# Designing a minibinder against a BrnT family toxin

The target was a BrnT family toxin from *Desulfomonile tiedjei*.

Target sequence: MRYVLQDAVFTWDANKAETNLREHSVSFEEACEVFFDPLYEMIEDDSVEGEQRWDFIGYSKANRALFVVGAEQEDDAWRIISARELEKKERLRYEEKDDT

Starting binder sequence: NFVKRAVKKLRKKLAKRAEEILEREEERIRPVRPEFEEWLELAQDRHALIAKHRVKRILEKESDPEKIREEVEDLIERMLNKLDRRAEQWIDRQ

Predicted complex (target, then binder):
Amino acid sequence: MRYVLQDAVFTWDANKAETNLREHSVSFEEACEVFFDPLYEMIEDDSVEGEQRWDFIGYSKANRALFVVGAEQEDDAWRIISARELEKKERLRYEEKDDT
Amino acid sequence: NFVKRAVKKLRKKLAKRAEEILEREEERIRPVRPEFEEWLELAQDRHALIAKHRVKRILEKESDPEKIREEVEDLIERMLNKLDRRAEQWIDRQ
Repeated sequence: MRYVLQDAVFTWDANKAETNLREHSVSFEEACEVFFDPLYEMIEDDSVEGEQRWDFIGYSKANRALFVVGAEQEDDAWRIISARELEKKERLRYEEKDDT
Repeated sequence: NFVKRAVKKLRKKLAKRAEEILEREEERIRPVRPEFEEWLELAQDRHALIAKHRVKRILEKESDPEKIREEVEDLIERMLNKLDRRAEQWIDRQ
């Protein structure tokens, strides 16, 4: 699937998006909003060989704090792999983090 | 309510700092000024949201009024500095 938000291109597997919504109550459309959160954090994710993934942490427009896994694609597009709400401990850590 | 007053104070300071940023960065942002203004507005809202949560936590952990004021003032200053840094980063990426 191909989704455009604020002129940025996002892609994802439609079946994975459906599963993610069912299991985590987070749509991949909402996950894309984190990329435009002025206070997002972007963390290198080394969990998978052969593909550079990134963990994005920030707020959706609905003010949900989300953890989003993405992989950068050609033409500055992003593939959304998974998304979930932050756990309470994770949210507290994120909100209290100073800039690096 | 103390939380509301603290957040309102922060919002006034964020708005002032946003105007200072717009003035300071006028030449750099000229090609993307509408986009930057929209980003600045959202940034202020996000800082206020996080500040609301953090002020509540200060009140939960501290009962000394003088220390509470000091921690809130420190929080406000750090958030203004963070706005400056994130604005610079946004401009640099353009």

All structures and outcomes described here are predictions from a structural model, and none was verified by measurement.

## The target's Asp37–Glu41 stretch and acidic tail

The first design changed the binder by Arg46→Val + Lys82→Tyr + Arg86→Lys. Benchmarked against the starting binder, it ranked far lower for predicted binding and was dropped. The model could no longer place it reliably on the target.

Arg46, in helix 2, had lain against the target's Asp37, Leu39 and Tyr59, forming a salt bridge with Asp37 and hydrogen bonds to Asn63 and the Ser60 backbone. Valine has neither the reach nor the charge for this. In helix 3, Lys82 and Arg86 had both paired with the target's Asp99, so the loss may have had several causes.

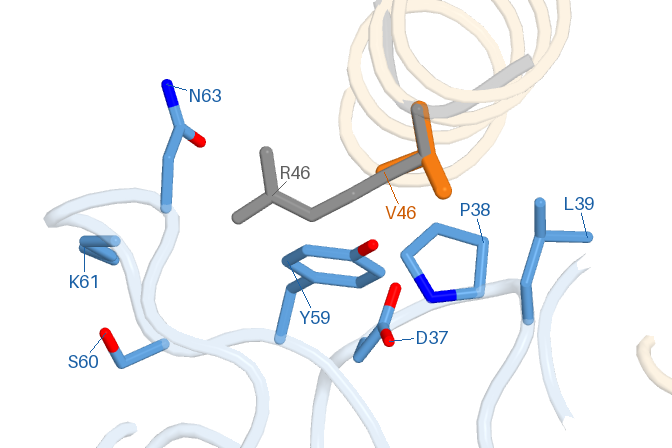
Arg46→Val, overlaid on the earlier pose near the target's Asp37, Leu39 and Tyr59, with the old side chain gray, the new one orange and target residues blue. In every panel, a dashed line is a polar contact in that particular model; the discussion ignores those that don't recur across predictions.

Next came Leu42→Val + Lys56→Glu + Arg78→Lys. Our model estimated that these changes boosted binding, and this became the working design, the base for further changes.

Lys78 kept arginine's salt bridge to the target's Asp98 and also packed against it. Val42 rested on the target's Pro38 as leucine had, while position 56 made no lasting contact either way. Elsewhere, Arg46 traded its hydrogen bonds with the target's Ser60 and Asn63 for one with Tyr94, and the binder's Arg57 came near the target's like-charged Arg91. No single change could be credited.

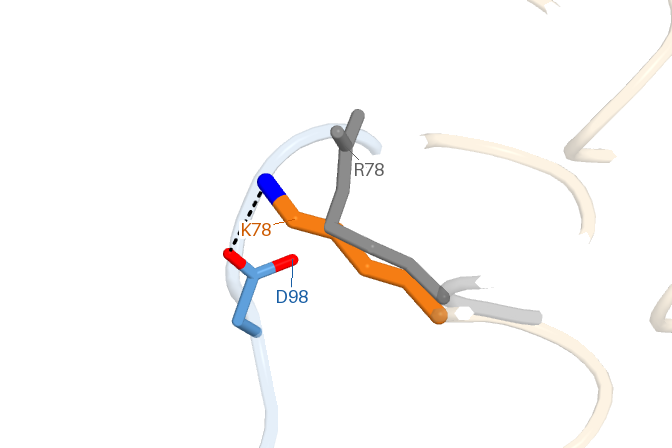
Arg78→Lys beside the target's Asp98.

Against the working design, Lys4→Glu + Ala43→Leu + Arg86→Lys was predicted to make a far poorer binder, with no dependable pose, and was discarded.

Arg86 had hydrogen-bonded to the target's backbone at Pro38, Leu39 and Tyr40 while forming salt bridges with Glu41 and Asp99. Lysine keeps the charge but lacks the broad guanidinium group that can serve several partners at once. Leucine may also have crowded the target's Pro38, where Ala43 had sat. Lys4 had been off the interface.

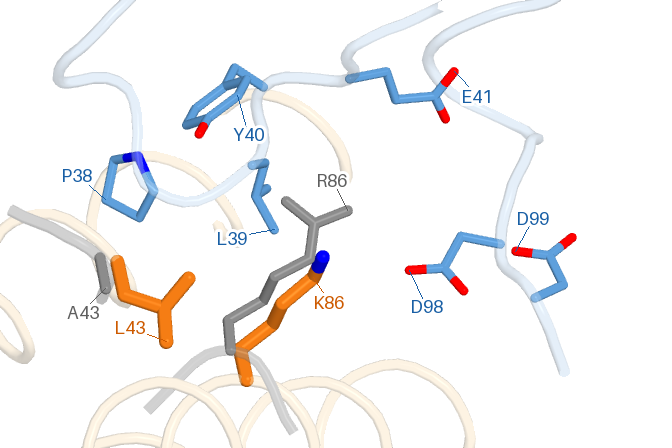
Arg86→Lys and Ala43→Leu near the target's Pro38, Tyr40, Glu41 and Asp99.

The Ala43→Leu + Glu71→Lys + Gln89→Glu design ranked far below the working design for predicted binding. It did not dock convincingly and was not kept.

Of the replaced residues, only Ala43 had steadily touched the target. This suggested that there was little spare room against Pro38, although the charge changes in helix 3 could have contributed.

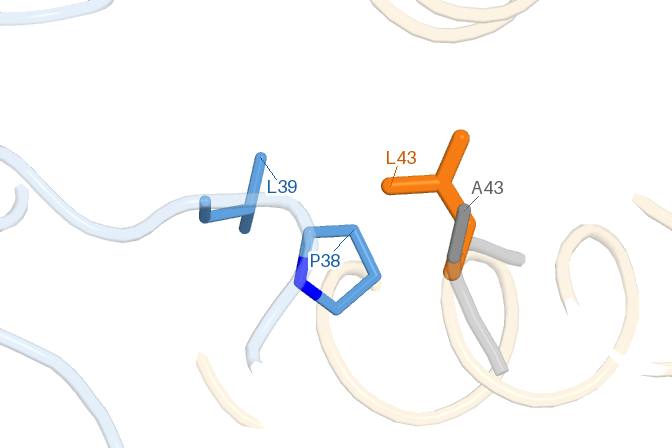
Ala43→Leu beside the target's Pro38 and Leu39.

The model estimated that Trp39→His + Ile50→Asn + Arg86→Gln sharply diminished binding, leaving the pose uncertain, so the working design stood.

Trp39 had covered the target's Pro38, and Ile50 had packed against its Glu95. Both replacements offer less nonpolar surface. Glutamine at 86 can donate hydrogen bonds but, being neutral, cannot form arginine's salt bridges with the target's Glu41 and Asp99.

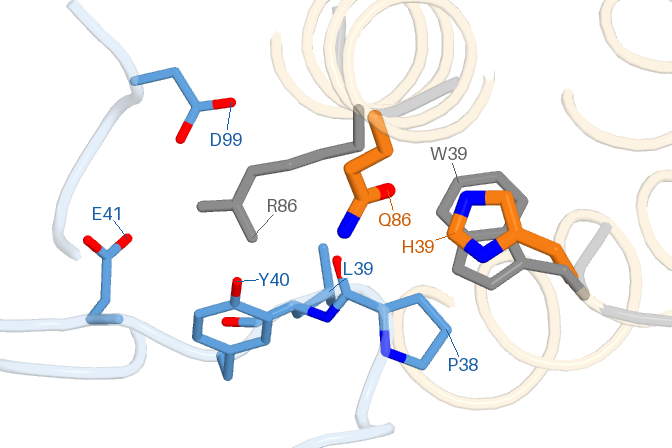
Arg86→Gln and Trp39→His, overlaid on the earlier pose near the target's Pro38, Glu41 and Asp99.

With Val42→Trp + Lys82→Arg + Arg93→Trp, the binder was predicted to be much weaker and had no reliable placement. These changes were set aside.

Tryptophan may have been too large for Val42's spot on the target's Pro38. Lys82 had packed against the target's Leu39 and Asp99 and hydrogen-bonded to the Lys97 backbone, an arrangement that arginine's wider tip might disturb. Arg93 had only grazed the target's Tyr40.

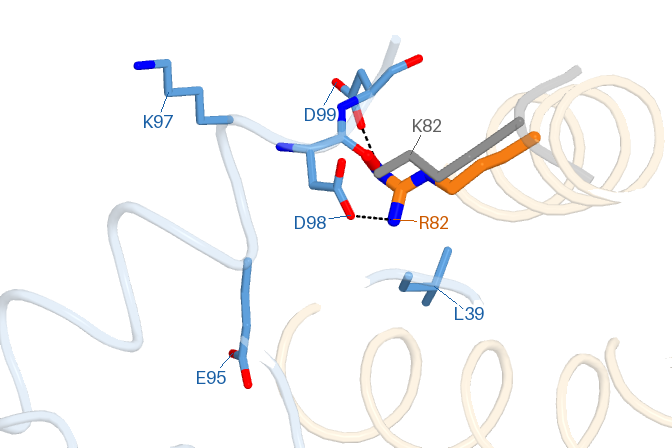
Lys82→Arg among the target's Leu39, Lys97 and Asp99.

Compared with the working design, Val42→Pro + His47→Asn + Arg85→Ser ranked far lower for predicted binding. No clear pose emerged, and it was dropped.

Proline lacks the backbone NH that a helix needs, so it may have distorted helix 2 where it met the target's Pro38. The design also shortened His47, which had packed on the target's Leu39, and removed the charge with which Arg85 had paired with Asp99.

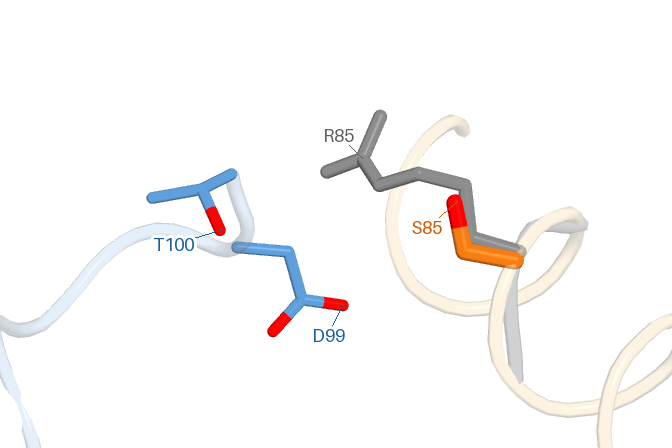
Arg85→Ser, overlaid on the earlier pose beside the target's Asp99 and Thr100.

Our model estimated that Lys78→His + Arg85→Leu + Arg86→Met greatly diminished binding and could not position this design with confidence. It was not carried forward.

The replaced residues had formed salt bridges from helix 3 to the target's Asp98, Asp99 and Glu41. Histidine is mostly neutral, and leucine and methionine are nonpolar, so these acidic groups probably lost their partners.

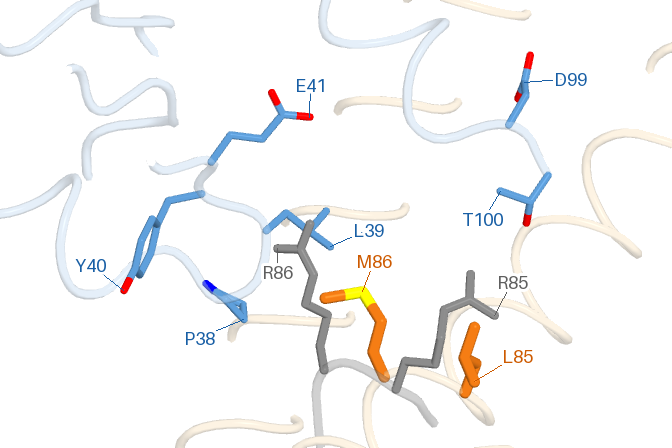
Arg86→Met and Arg85→Leu near the target's Leu39, Glu41 and Asp99.

## Around the contact surface

Phe2→Tyr + Met79→His + Asn81→Ala was predicted to make a better binder, and this became the new working design.

None of these positions, in helices 1 and 3, touched the target steadily before or after. Elsewhere, Lys82 gained a salt bridge with the target's Glu41, while Arg46 lost its hydrogen bond to Tyr94. Alanine favors helices more than asparagine does and may have steadied helix 3, but direct contacts did not explain the gain.

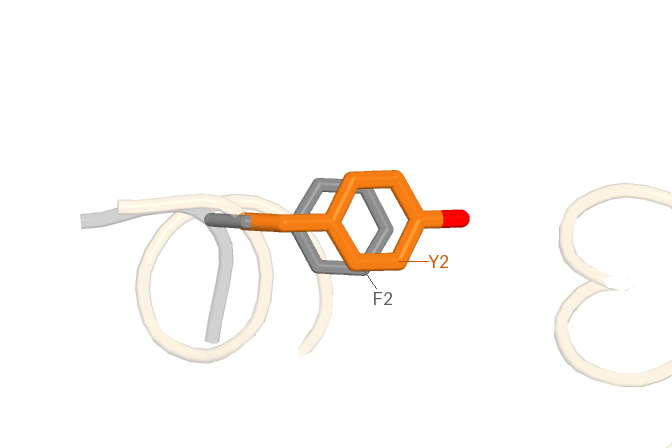
Phe2→Tyr, with no target residue close enough to be drawn.

## Helix 2 along the target's Pro38, Tyr59 and Glu95

Benchmarked against this working design, Ala43→Val + Ile50→Arg + Arg86→Glu ranked far lower for predicted binding, lacked a credible pose and was discarded.

Ile50 had nestled against the target's Tyr59, Tyr94 and Glu95, a site that a long, charged arginine might fit poorly. Glutamate at 86 would be expected to repel the target's Glu41 and Asp99, and valine again added bulk beside Pro38.

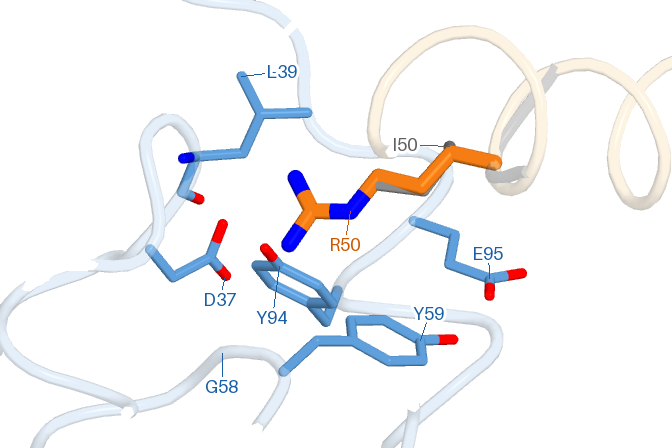
Ile50→Arg, overlaid on the earlier pose near the target's Tyr59, Tyr94 and Glu95.

The model estimated that Arg46→Phe + Lys78→Arg + Arg86→Lys steeply reduced binding, with no settled pose, so the working design remained.

Phenylalanine could in principle pack on the target's Leu39 and Tyr59, but it cannot replace Arg46's salt bridge to Asp37. Lysine at 86 again removed the guanidinium that had gripped the target's backbone. Position 78 merely returned to a residue that had already paired with Asp98.

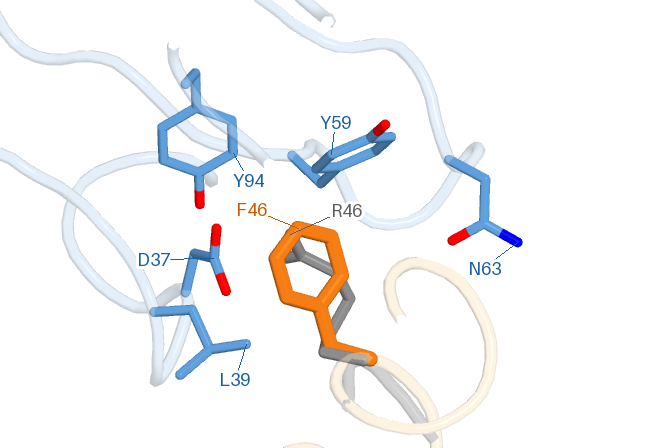
Arg46→Phe, overlaid on the earlier pose near the target's Asp37, Leu39 and Tyr59.

Against the working design, Ala43→Leu + Arg46→Pro + His53→Gln was predicted to leave a far poorer binder. Its placement was uncertain, and it was dropped.

Proline removed the charge facing the target's Asp37 and probably strained helix 2, one turn from the enlarged residue 43. His53 had hydrogen-bonded to the target's Arg91 and Glu95. Whether glutamine could do the same remained unknown.

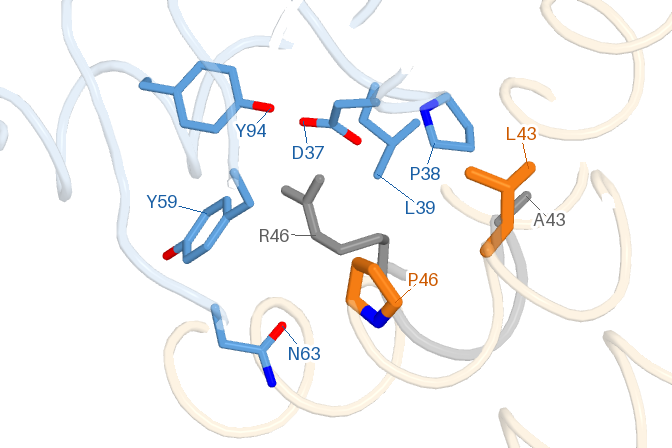
Arg46→Pro and Ala43→Leu, overlaid on the earlier pose near the target's Asp37, Pro38 and Tyr59.

## Charged contacts and the patch around Pro38

The Lys78→Arg + Arg85→His + Arg93→Trp design ranked about level with the working design for predicted binding and did not replace it.

Arg78 packed and paired with the target's Asp98 just as lysine had, suggesting that either positive residue served. Arg85 had by now only brushed the target's Asp99, and histidine packed against it. Trp93 lost arginine's faint contact with the target's Tyr40. This tolerance made Arg93→Trp a less likely cause of the earlier loss alongside Val42→Trp + Lys82→Arg.

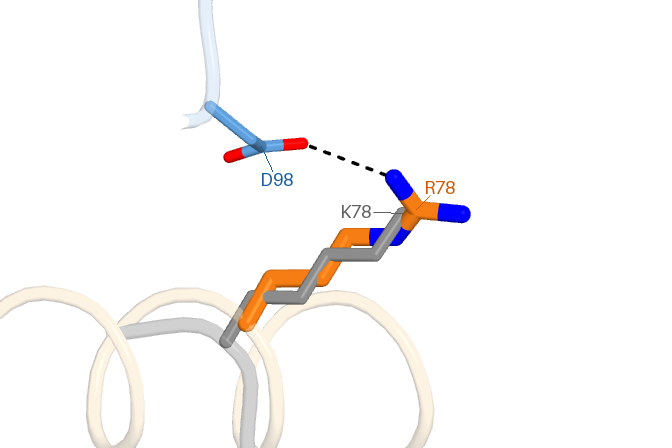
Lys78→Arg beside the target's Asp98.

Our model estimated that Arg46→Lys + Arg54→Tyr + Arg93→Lys greatly diminished binding. The design had no trustworthy pose and was not kept.

Lysine preserved the charge at 46, but perhaps not arginine's fit among the target's Asp37, Leu39 and Tyr59. Tyrosine could not reproduce Arg54's salt bridges to the target's Glu96 and Asp98. Either change seemed a likelier cause than the one at peripheral position 93.

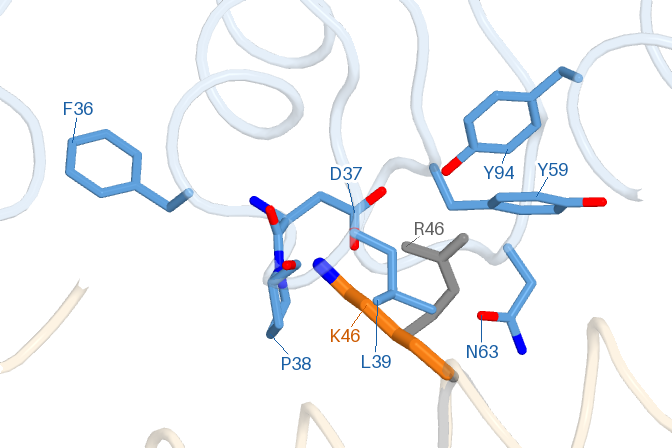
Arg46→Lys, overlaid on the earlier pose near the target's Asp37, Leu39 and Tyr59.

Val42→Thr + His47→Tyr + Arg86→Ala was predicted to make a much poorer binder, which the model could not dock reliably. The working design was retained.

Alanine removed the side chain that had linked the target's Pro38 and Tyr40 backbone with Glu41 and Asp99. Threonine also brought a polar group to the Pro38 contact, and tyrosine added bulk where His47 had met the target's Leu39.

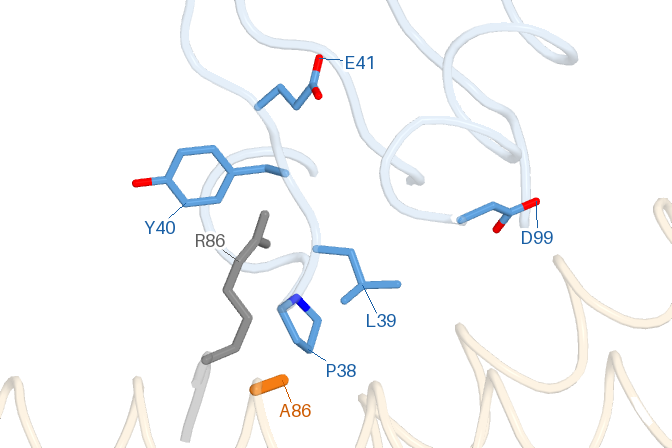
Arg86→Ala near the target's Pro38, Tyr40, Glu41 and Asp99.

Relative to the working design, Ala43→Glu + Ile50→Val + Lys82→Pro ranked far lower for predicted binding, with no clear pose, and was set aside.

Proline removed Lys82's salt bridge to the target's Glu41 and its hydrogen bond to the Lys97 backbone, and may have bent helix 3. Glutamate at 43 added size and negative charge by the target's Pro38, next to acidic Asp37. Valine offered less surface than Ile50 to the target's tyrosines.

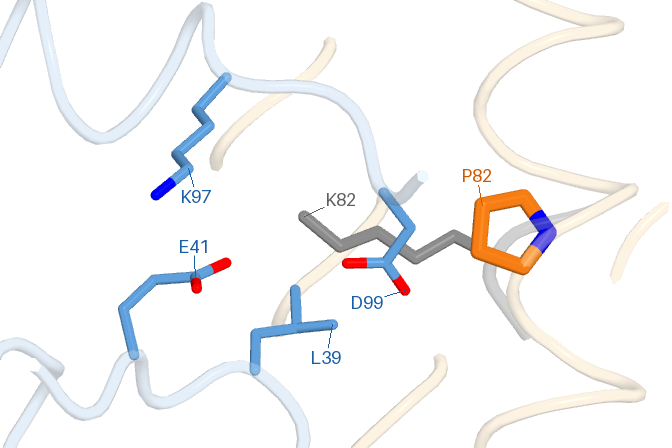
Lys82→Pro, overlaid on the earlier pose near the target's Glu41, Lys97 and Asp99.

The model estimated that Tyr2→Phe + Glu35→Ile + Val42→Leu left binding essentially unchanged, so the working design stayed.

Leucine packed on the target's Pro38 as valine had, and positions 2 and 35 made no stable contact. Restoring the original residues at 2 and 42 had little apparent cost, suggesting that neither had driven the earlier gains alone.

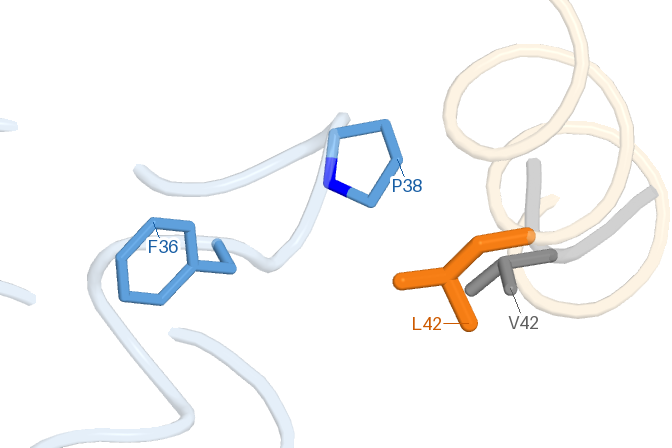
Val42→Leu beside the target's Phe36 and Pro38.

## The whole interface

The best design carried Phe2→Tyr + Leu42→Val + Lys56→Glu + Arg78→Lys + Met79→His + Asn81→Ala. It ranked far above the starting binder for predicted binding, with a confidently modelled interface.

Final binder sequence: NYVKRAVKKLRKKLAKRAEEILEREEERIRPVRPEFEEWLEVAQDRHALIAKHRVERILEKESDPEKIREEVEDLIEKHLAKLDRRAEQWIDRQ

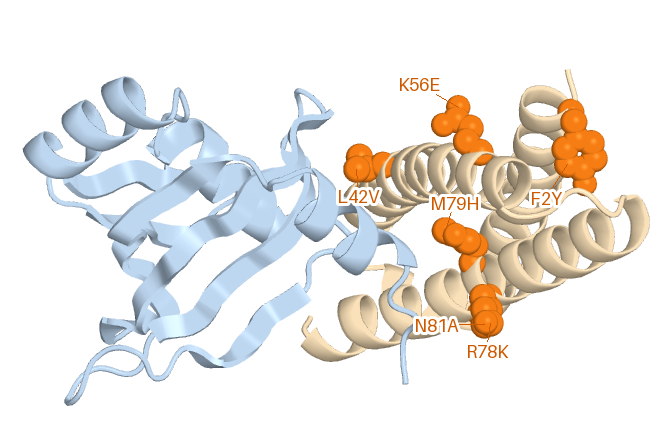
The final complex, with the target pale blue, the binder pale orange and side chains that differ from the start as orange spheres.

The predictions favored a binder that met this target's acidic residues with positive charge. Arg46 faced the target's Asp37, while Arg86 joined Glu41, Asp99 and the nearby backbone. Every design replacing either arginine, even with lysine, fared far worse, though always alongside other changes. Arg54, Arg57, Lys82 and lysine or arginine at 78 supplied further salt bridges, and His53 hydrogen-bonded to the target's Arg91 and Glu95.

They also favored close packing along helix 2: Trp39, valine or leucine at 42 and a small Ala43 on the target's Pro38, His47 on Leu39, and Leu49 and Ile50 on Tyr59. Binder positions 85 and 93 appeared more forgiving. The predictions argued against extra bulk at 43, proline within the contacting helices, and neutral or acidic replacements for the main salt-bridging residues.